The target is a cyanophage baseplate Pam3 plug gp18 domain-containing protein from Alphaproteobacteria, possibly a single domain of it. Its site spans strands and loops, mixing hydrophobic side chains with basic residues and accessible backbone.

Target sequence: MATIIPFNQSPTANFQFEATFDGKSYIVIVTWNLFGQRFYVNIYDTTGVLILSMPMIGSPDTKDISLTAGYFTTKLVYRVKSNNFEVI

Starting 91-residue minibinder: SNNYPFFVPREHMIEIVDYLIDLIEESEPGEKEEVMRDIYEHYILIEAYSENHDDKKYKELADEFKIAVGKEDLKKMRSILKKMLVELKNQ

Modelled complex:
């Protein structure tokens, strides 16, 4: 079962959500990088330590390209068509 | 000399390369512009990986890939991506 988090852009704050990766809680913050003109996904532990940062490269509905691949076995996927994150 | 503010793990790069192969193989002739746009979107990861890692064989393939992208040669891109996938999986 995937946890689905709809992505919402706000003019006043970065989009963020709490998620569980490999049995521990983390904070995901989506930021806009002006120079690259793209979103980045940033994952922090609960003490505020940055674990990883990655361009928000999306996945089609039919394939998982996990933004957390190589860091966690739990997947974080951004679905371009639905504009949702999925935690799998 | 790594000029990227992020690190692409080998496992992540495998997923990207595998996706791009499928994208090209599943495309119809009239979809070239859409396919190329998606390839351009993912290209930053291909380049970053070659800067993040000390893998000469991957670097040579990434340099060849860059040329094929510039020519929009989908057949050549697919061939190079398949070689990249083999190299990444043999680590």
């Amino acid at each position: 079962m995937a946890t689905i988090i709809p992505f919402n852009q706000s003019p006043t704050a970065n989009f963020q959500f709490e998620a569980t990766f490999d049995g521990k809680s983390y904070i995901v913050i989506v930021t806009w990088n002006l120079f690259g003109q793209r979103f980045y996904v940033n994952i922090y532990d609960t003490t505020g330590v940055l674990i990883l940062s990655m361009p928000m490269i999306g996945s089609p509905d039919t394939k998982d390209i996990s933004l957390t691949a190589g860091y966690f076995t739990t997947k974080l996927v951004y679905r371009v068509k639905s504009n949702n994150f999925e935690v799998i | 000399s790594n000029n990227y503010p992020f690190f692409v793990p080998r496992e992540h790069m495998i997923e990207i390369v595998d996706y791009l192969i499928d994208l090209i193989e599943e495309s119809e002739p009239g979809e070239k512009e859409e396919v190329m746009r998606d390839i351009y979107e993912h290209y930053i990861l291909i380049e970053a990986y070659s800067e993040n890692h000390d893998d000469k064989k991957y670097k040579e393939l990434a340099d060849e890939f860059k040329i094929a992208v510039g020519k929009e040669d989908l057949k050549k891109m697919r061939s190079i991506l398949k070689k990249m996938l083999v190299e990444l999986k043999n680590q």

The binder's N-terminal loop lies against target Y40, M54, P55, G70 and Y71. Helix 1 follows the target loop from P60 to G70, and helix 2 meets target R38, P55 and I57. All structures and binding effects are computed, and none has been checked by experiment. Each mutant is made from and compared with the baseline, the best design so far.

## F7P+E15V

With F7P+E15V, the modelled interaction gets much weaker. In the baseline, binder loop residue F7 hydrogen-bonds through its backbone to target Y71, and E15 on helix 1 bonds to the backbone of target S66. The mutant cannot be placed reliably. Proline constrains the backbone and valine's side chain cannot hydrogen-bond, so either could be responsible.

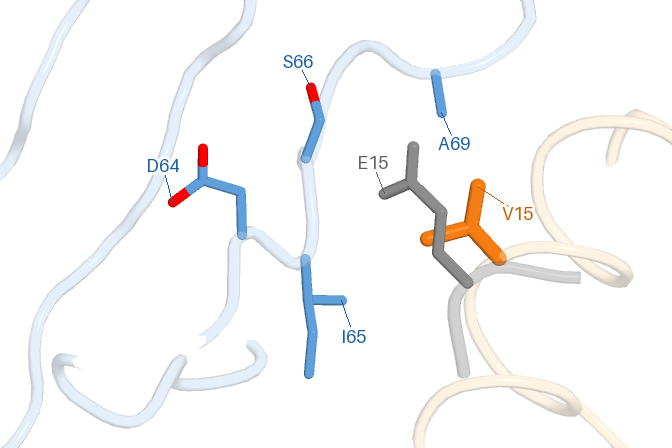
E15V is shown with the old side chain gray, the new one orange and target D64, I65, S66 and A69 blue. The close-ups each come from a single predicted structure, whose polar contacts are dashed; the description keeps to bonds found in a majority of the models.

## Y19I+E41H

Y19I+E41H greatly weakens the modelled interaction, leaving the binding orientation uncertain. Binder Y19 on helix 1 normally rests against target P60, K63 and I65, whereas E41 on helix 2 only grazes target R38 and I57. Losing the broad aromatic ring is a plausible cause, though the mutations are not separated.

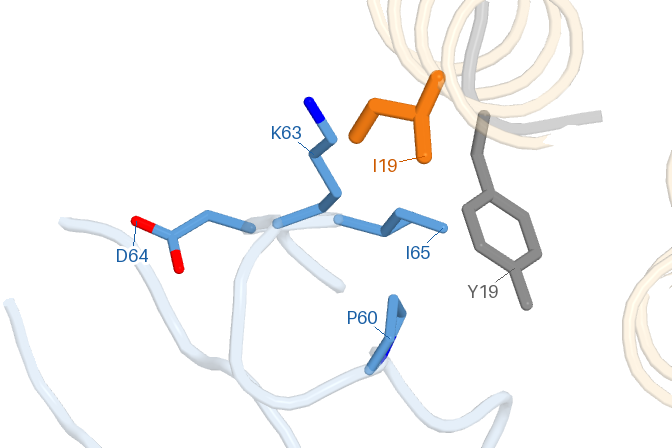
Y19I appears with target P60, K63, D64 and I65.

## E15K

E15K alone makes the modelled interaction weaker. The lysine leans on target A69 instead of bonding to the S66 backbone, while binder I16 loses target I65 and binder D18 loses its salt bridge to target K63. This suggests that position 15 needs a hydrogen-bond acceptor, which lysine's side chain lacks.

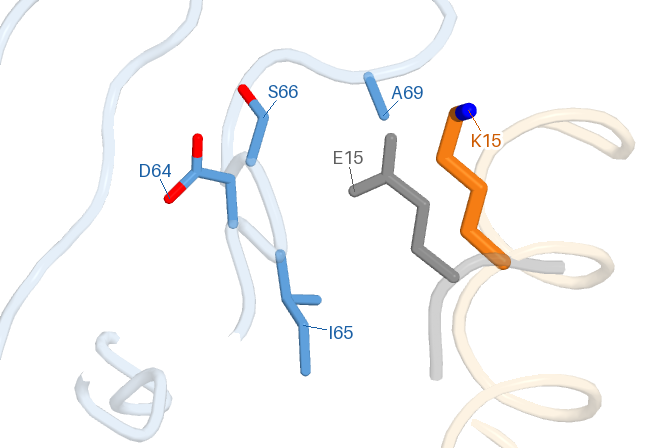
E15K is drawn beside target D64, I65, S66 and A69.

## Y19F+E41K

The modelled interaction gets weaker with Y19F+E41K. Binder F19 keeps tyrosine's partners, and hydrogen bonds appear from the binder K41 backbone to target R38 and from binder H12 to the target S66 backbone. These contacts do not explain the decline, which might reflect the missing hydroxyl or a positive charge near target R38.

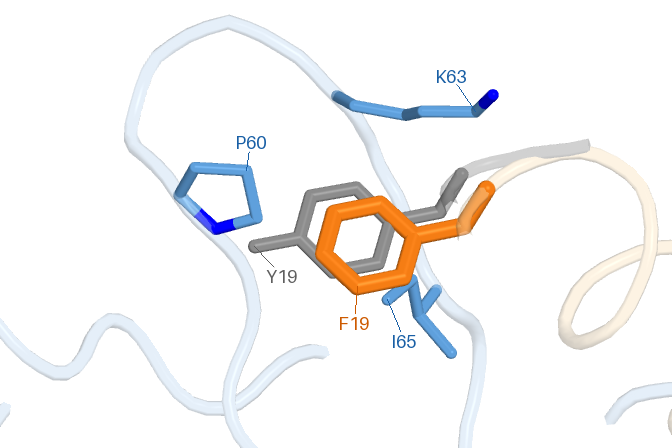
Y19F is shown with target P60, K63 and I65.

## P5I+D18A

P5I+D18A gives a much weaker modelled interaction and no dependable arrangement of the complex. Binder P5 only brushes target Y40 in the baseline, but may stiffen its own loop. Alanine at position 18 on helix 1 cannot form aspartate's salt bridge to target K63. Either loss could contribute.

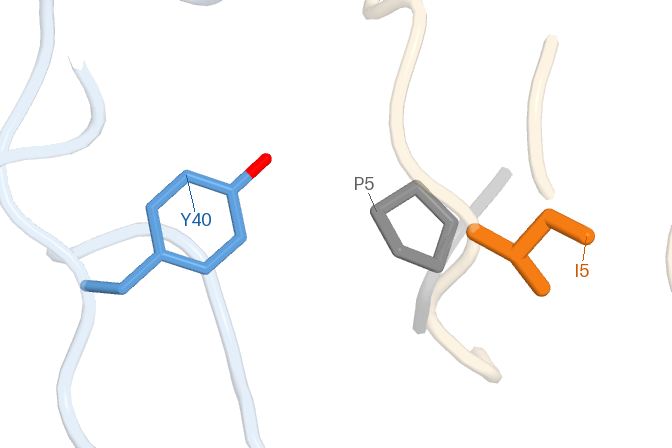
P5I appears beside target Y40.

## P9V

The single mutation P9V weakens the modelled interaction sharply. Like proline, valine in this binder loop touches target G70 and Y71. However, binder E11 loses target G70, and binder H12 loses target L67 while gaining a bond to the S66 backbone. Proline's ring probably helps shape the approach to helix 1.

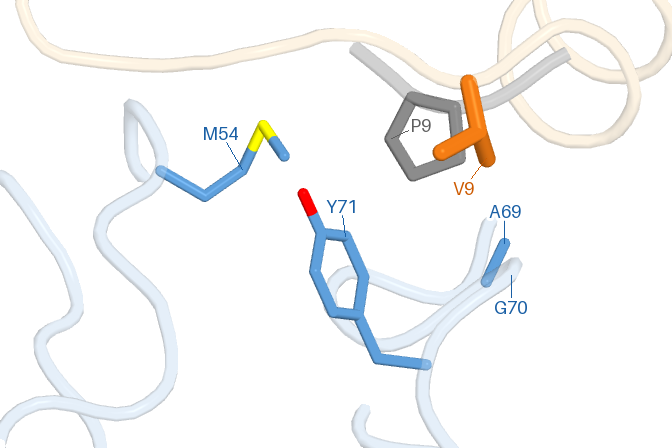
P9V is drawn with target M54, A69, G70 and Y71.

## F6V+D22Q

Under F6V+D22Q, the modelled interaction becomes far weaker, and the binder's placement is unreliable. In the baseline, loop residue F6 covers target Y40, M54 and P55, and D22 on helix 1 pairs with target K63. Valine is probably too small for that patch and glutamine is uncharged, but their separate costs are unknown.

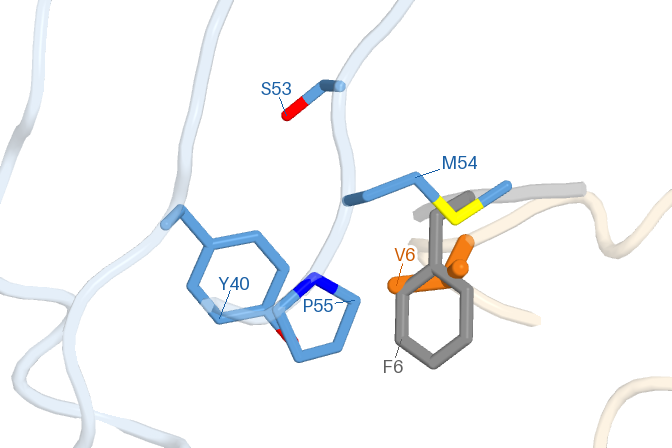
F6V is shown with target Y40, S53, M54 and P55.

## L45M

L45M makes the modelled interaction stronger and becomes the baseline. On binder helix 2, methionine retains leucine's contacts with target P55 and I57 and also reaches M54. Its longer, flexible side chain seems to fit this hydrophobic patch better, even as binder I16 loosens from target I65.

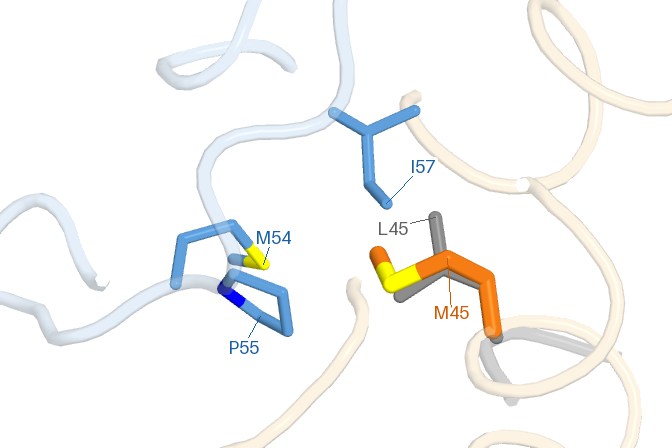
L45M appears with target M54, P55 and I57.

## F7Y+I16V

The modelled interaction gets stronger with F7Y+I16V, and both mutations are carried forward. Binder Y7 only skims target S53, M54 and Y71, without the earlier backbone bond to Y71. V16 on helix 1 touches target I65 only lightly, as isoleucine does. The contacts leave the gain unexplained.

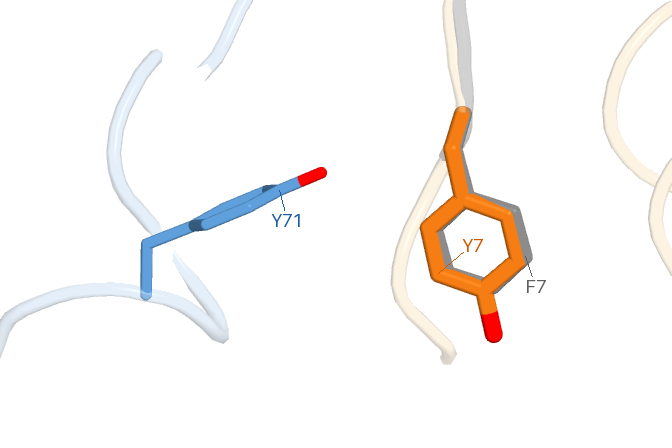
F7Y is drawn beside target Y71.

## E41D+K71R

E41D+K71R weakens the modelled interaction. In the current baseline, binder E41 holds target R38 through both a backbone hydrogen bond and a salt bridge, and aspartate keeps only the former. Binder position 71, on helix 3, has no persistent target contact with either side chain. The shorter acid may cost more than new contacts from binder H12, E15 and H42 return.

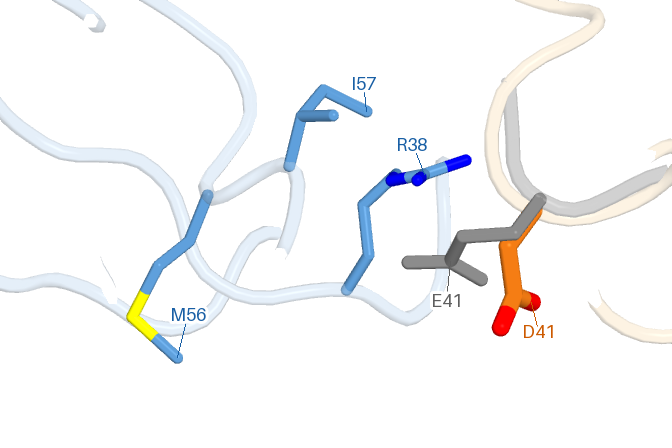
E41D is shown with target R38, M56 and I57.

## E11R+V16R

E11R+V16R leaves the modelled interaction essentially unchanged, so the baseline stands. On helix 1, binder R11 still lies against target G70, and R16 settles onto target I65. Gains elsewhere, including a salt bridge from binder E26 to target K63, may offset the lost bonds from binder E15 and D18 to target S66 and K63, respectively.

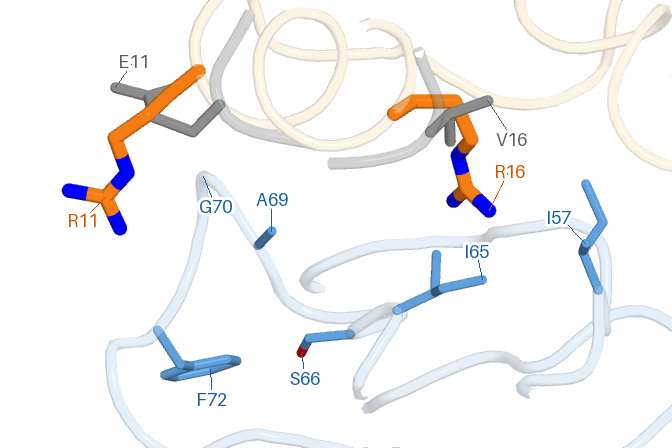
E11R+V16R appears with target I57, I65, S66, A69, G70 and F72.

## V35T+E41D

A weaker modelled interaction follows V35T+E41D. Binder position 35, on helix 2, makes no lasting target contact before or after. D41 again lacks the salt bridge to target R38, although binder H12, H42 and I44 gain contacts. Two declines sharing E41D suggest that glutamate's reach matters, though neither isolates it.

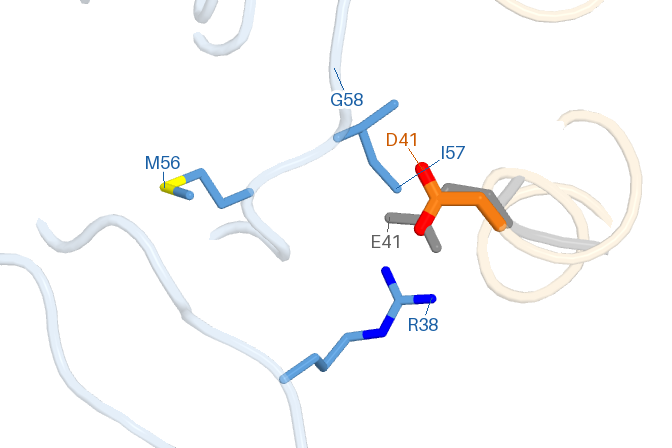
E41D is drawn with target R38, M56, I57 and G58.

## E11N+Y19N

With E11N+Y19N, the modelled interaction gets much weaker. Binder N19 touches target K63 and I65 but no longer P60, and binder N11 only grazes target A69 and G70. Both shorter side chains appear to cover the target loop less well, despite new contacts from binder E15, D22 and I44.

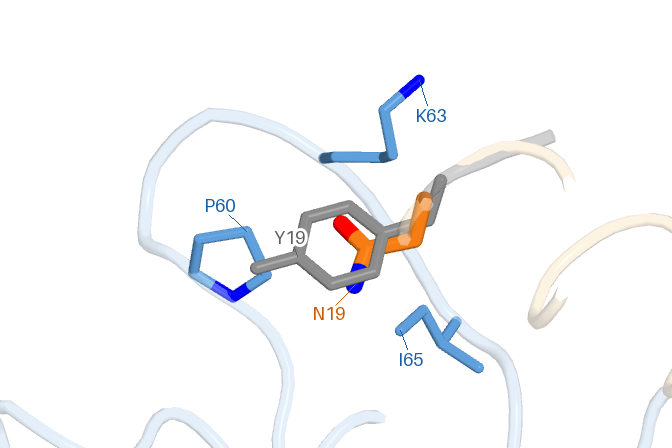
Y19N is shown with target P60, K63 and I65.

## D22E

The modelled interaction holds about steady with D22E, which is not retained. Either acid on binder helix 1 forms the salt bridge to target K63, presumably because the flexible lysine accommodates both lengths.

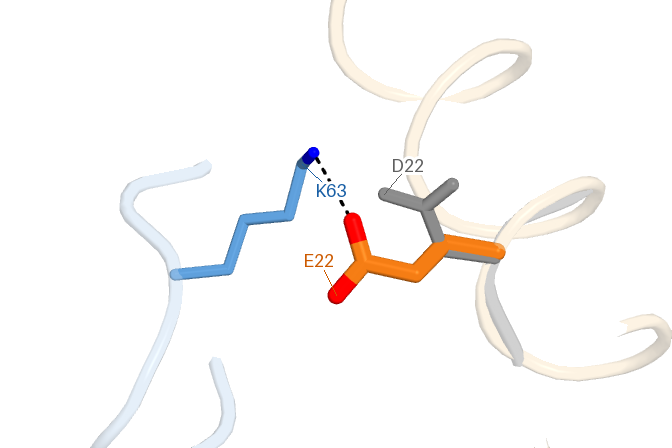
D22E appears beside target K63.

## Y7N+M45K

Y7N+M45K makes the modelled interaction far weaker, with no trustworthy placement of the binder. Lysine puts a charge where binder M45 meets hydrophobic target M54, P55 and I57, which is likely to be costly. Removing the ring of binder Y7 may also matter, despite its light contacts.

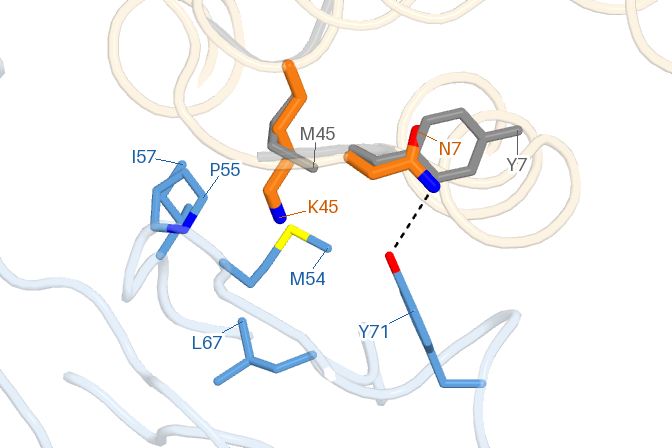
Y7N+M45K is drawn with target M54, P55, I57, L67 and Y71.

## H12A+H42K

H12A+H42K strengthens the modelled interaction, and both mutations join the baseline. On helix 1, binder A12 keeps target A69 but gives up M54 and L67. On helix 2, binder K42 keeps target I57 and adds a hydrogen bond to the G58 backbone. Binder Y4 and P5 now reach target F35, and binder F6 reaches target S53, while binder D18 and E41 lose their salt bridges. The smaller alanine may let the binder resettle, or lysine's reach may help, but their effects are not separated.

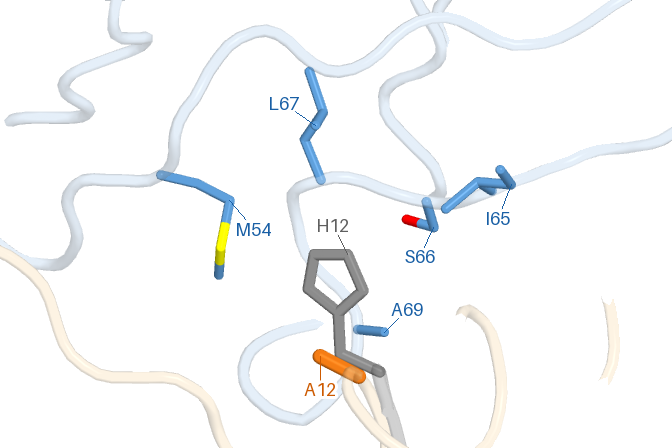
H12A is shown with target M54, I65, S66, L67 and A69.

## The resulting design

The best design overall carries F7Y+H12A+I16V+H42K+L45M. Its modelled interaction is much stronger than that of the starting design, and its interface is predicted with confidence.

Final sequence: SNNYPFYVPREAMIEVVDYLIDLIEESEPGEKEEVMRDIYEKYIMIEAYSENHDDKKYKELADEFKIAVGKEDLKKMRSILKKMLVELKNQ

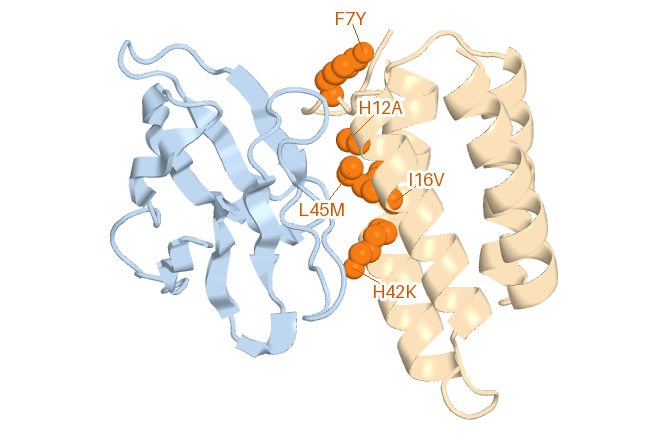
The final complex shows the target in pale blue, the binder in pale orange and the side chains that differ from the start as orange spheres.

The predictions favor a binder that covers the target's hydrophobic patch at M54, P55 and I57. Methionine at binder position 45 is the one individually demonstrated gain, supported by hydrophobic I44 and aromatic F6. In the binder loop, they favor proline at position 9 against target G70 and Y71, with binder Y4 and P5 resting on target F35.

Along helix 1, the favored residues are glutamate at 15 for the target S66 backbone, tyrosine at 19 across target P60, K63 and I65, and an acid of either length at 22, which joins binder E26 in pairing with target K63. On helix 2, glutamate at 41 and lysine at 42 together engage target R38, I57 and G58. Binder K42 and A12 are supported only as a pair, as are Y7 and V16.

The predictions argue directly against valine at binder position 9 and lysine at 15. Less certainly, because the evidence comes from double mutants, they discourage removing the rings at 6, 7 and 19, replacing glutamate at 41, or placing a charge at 45.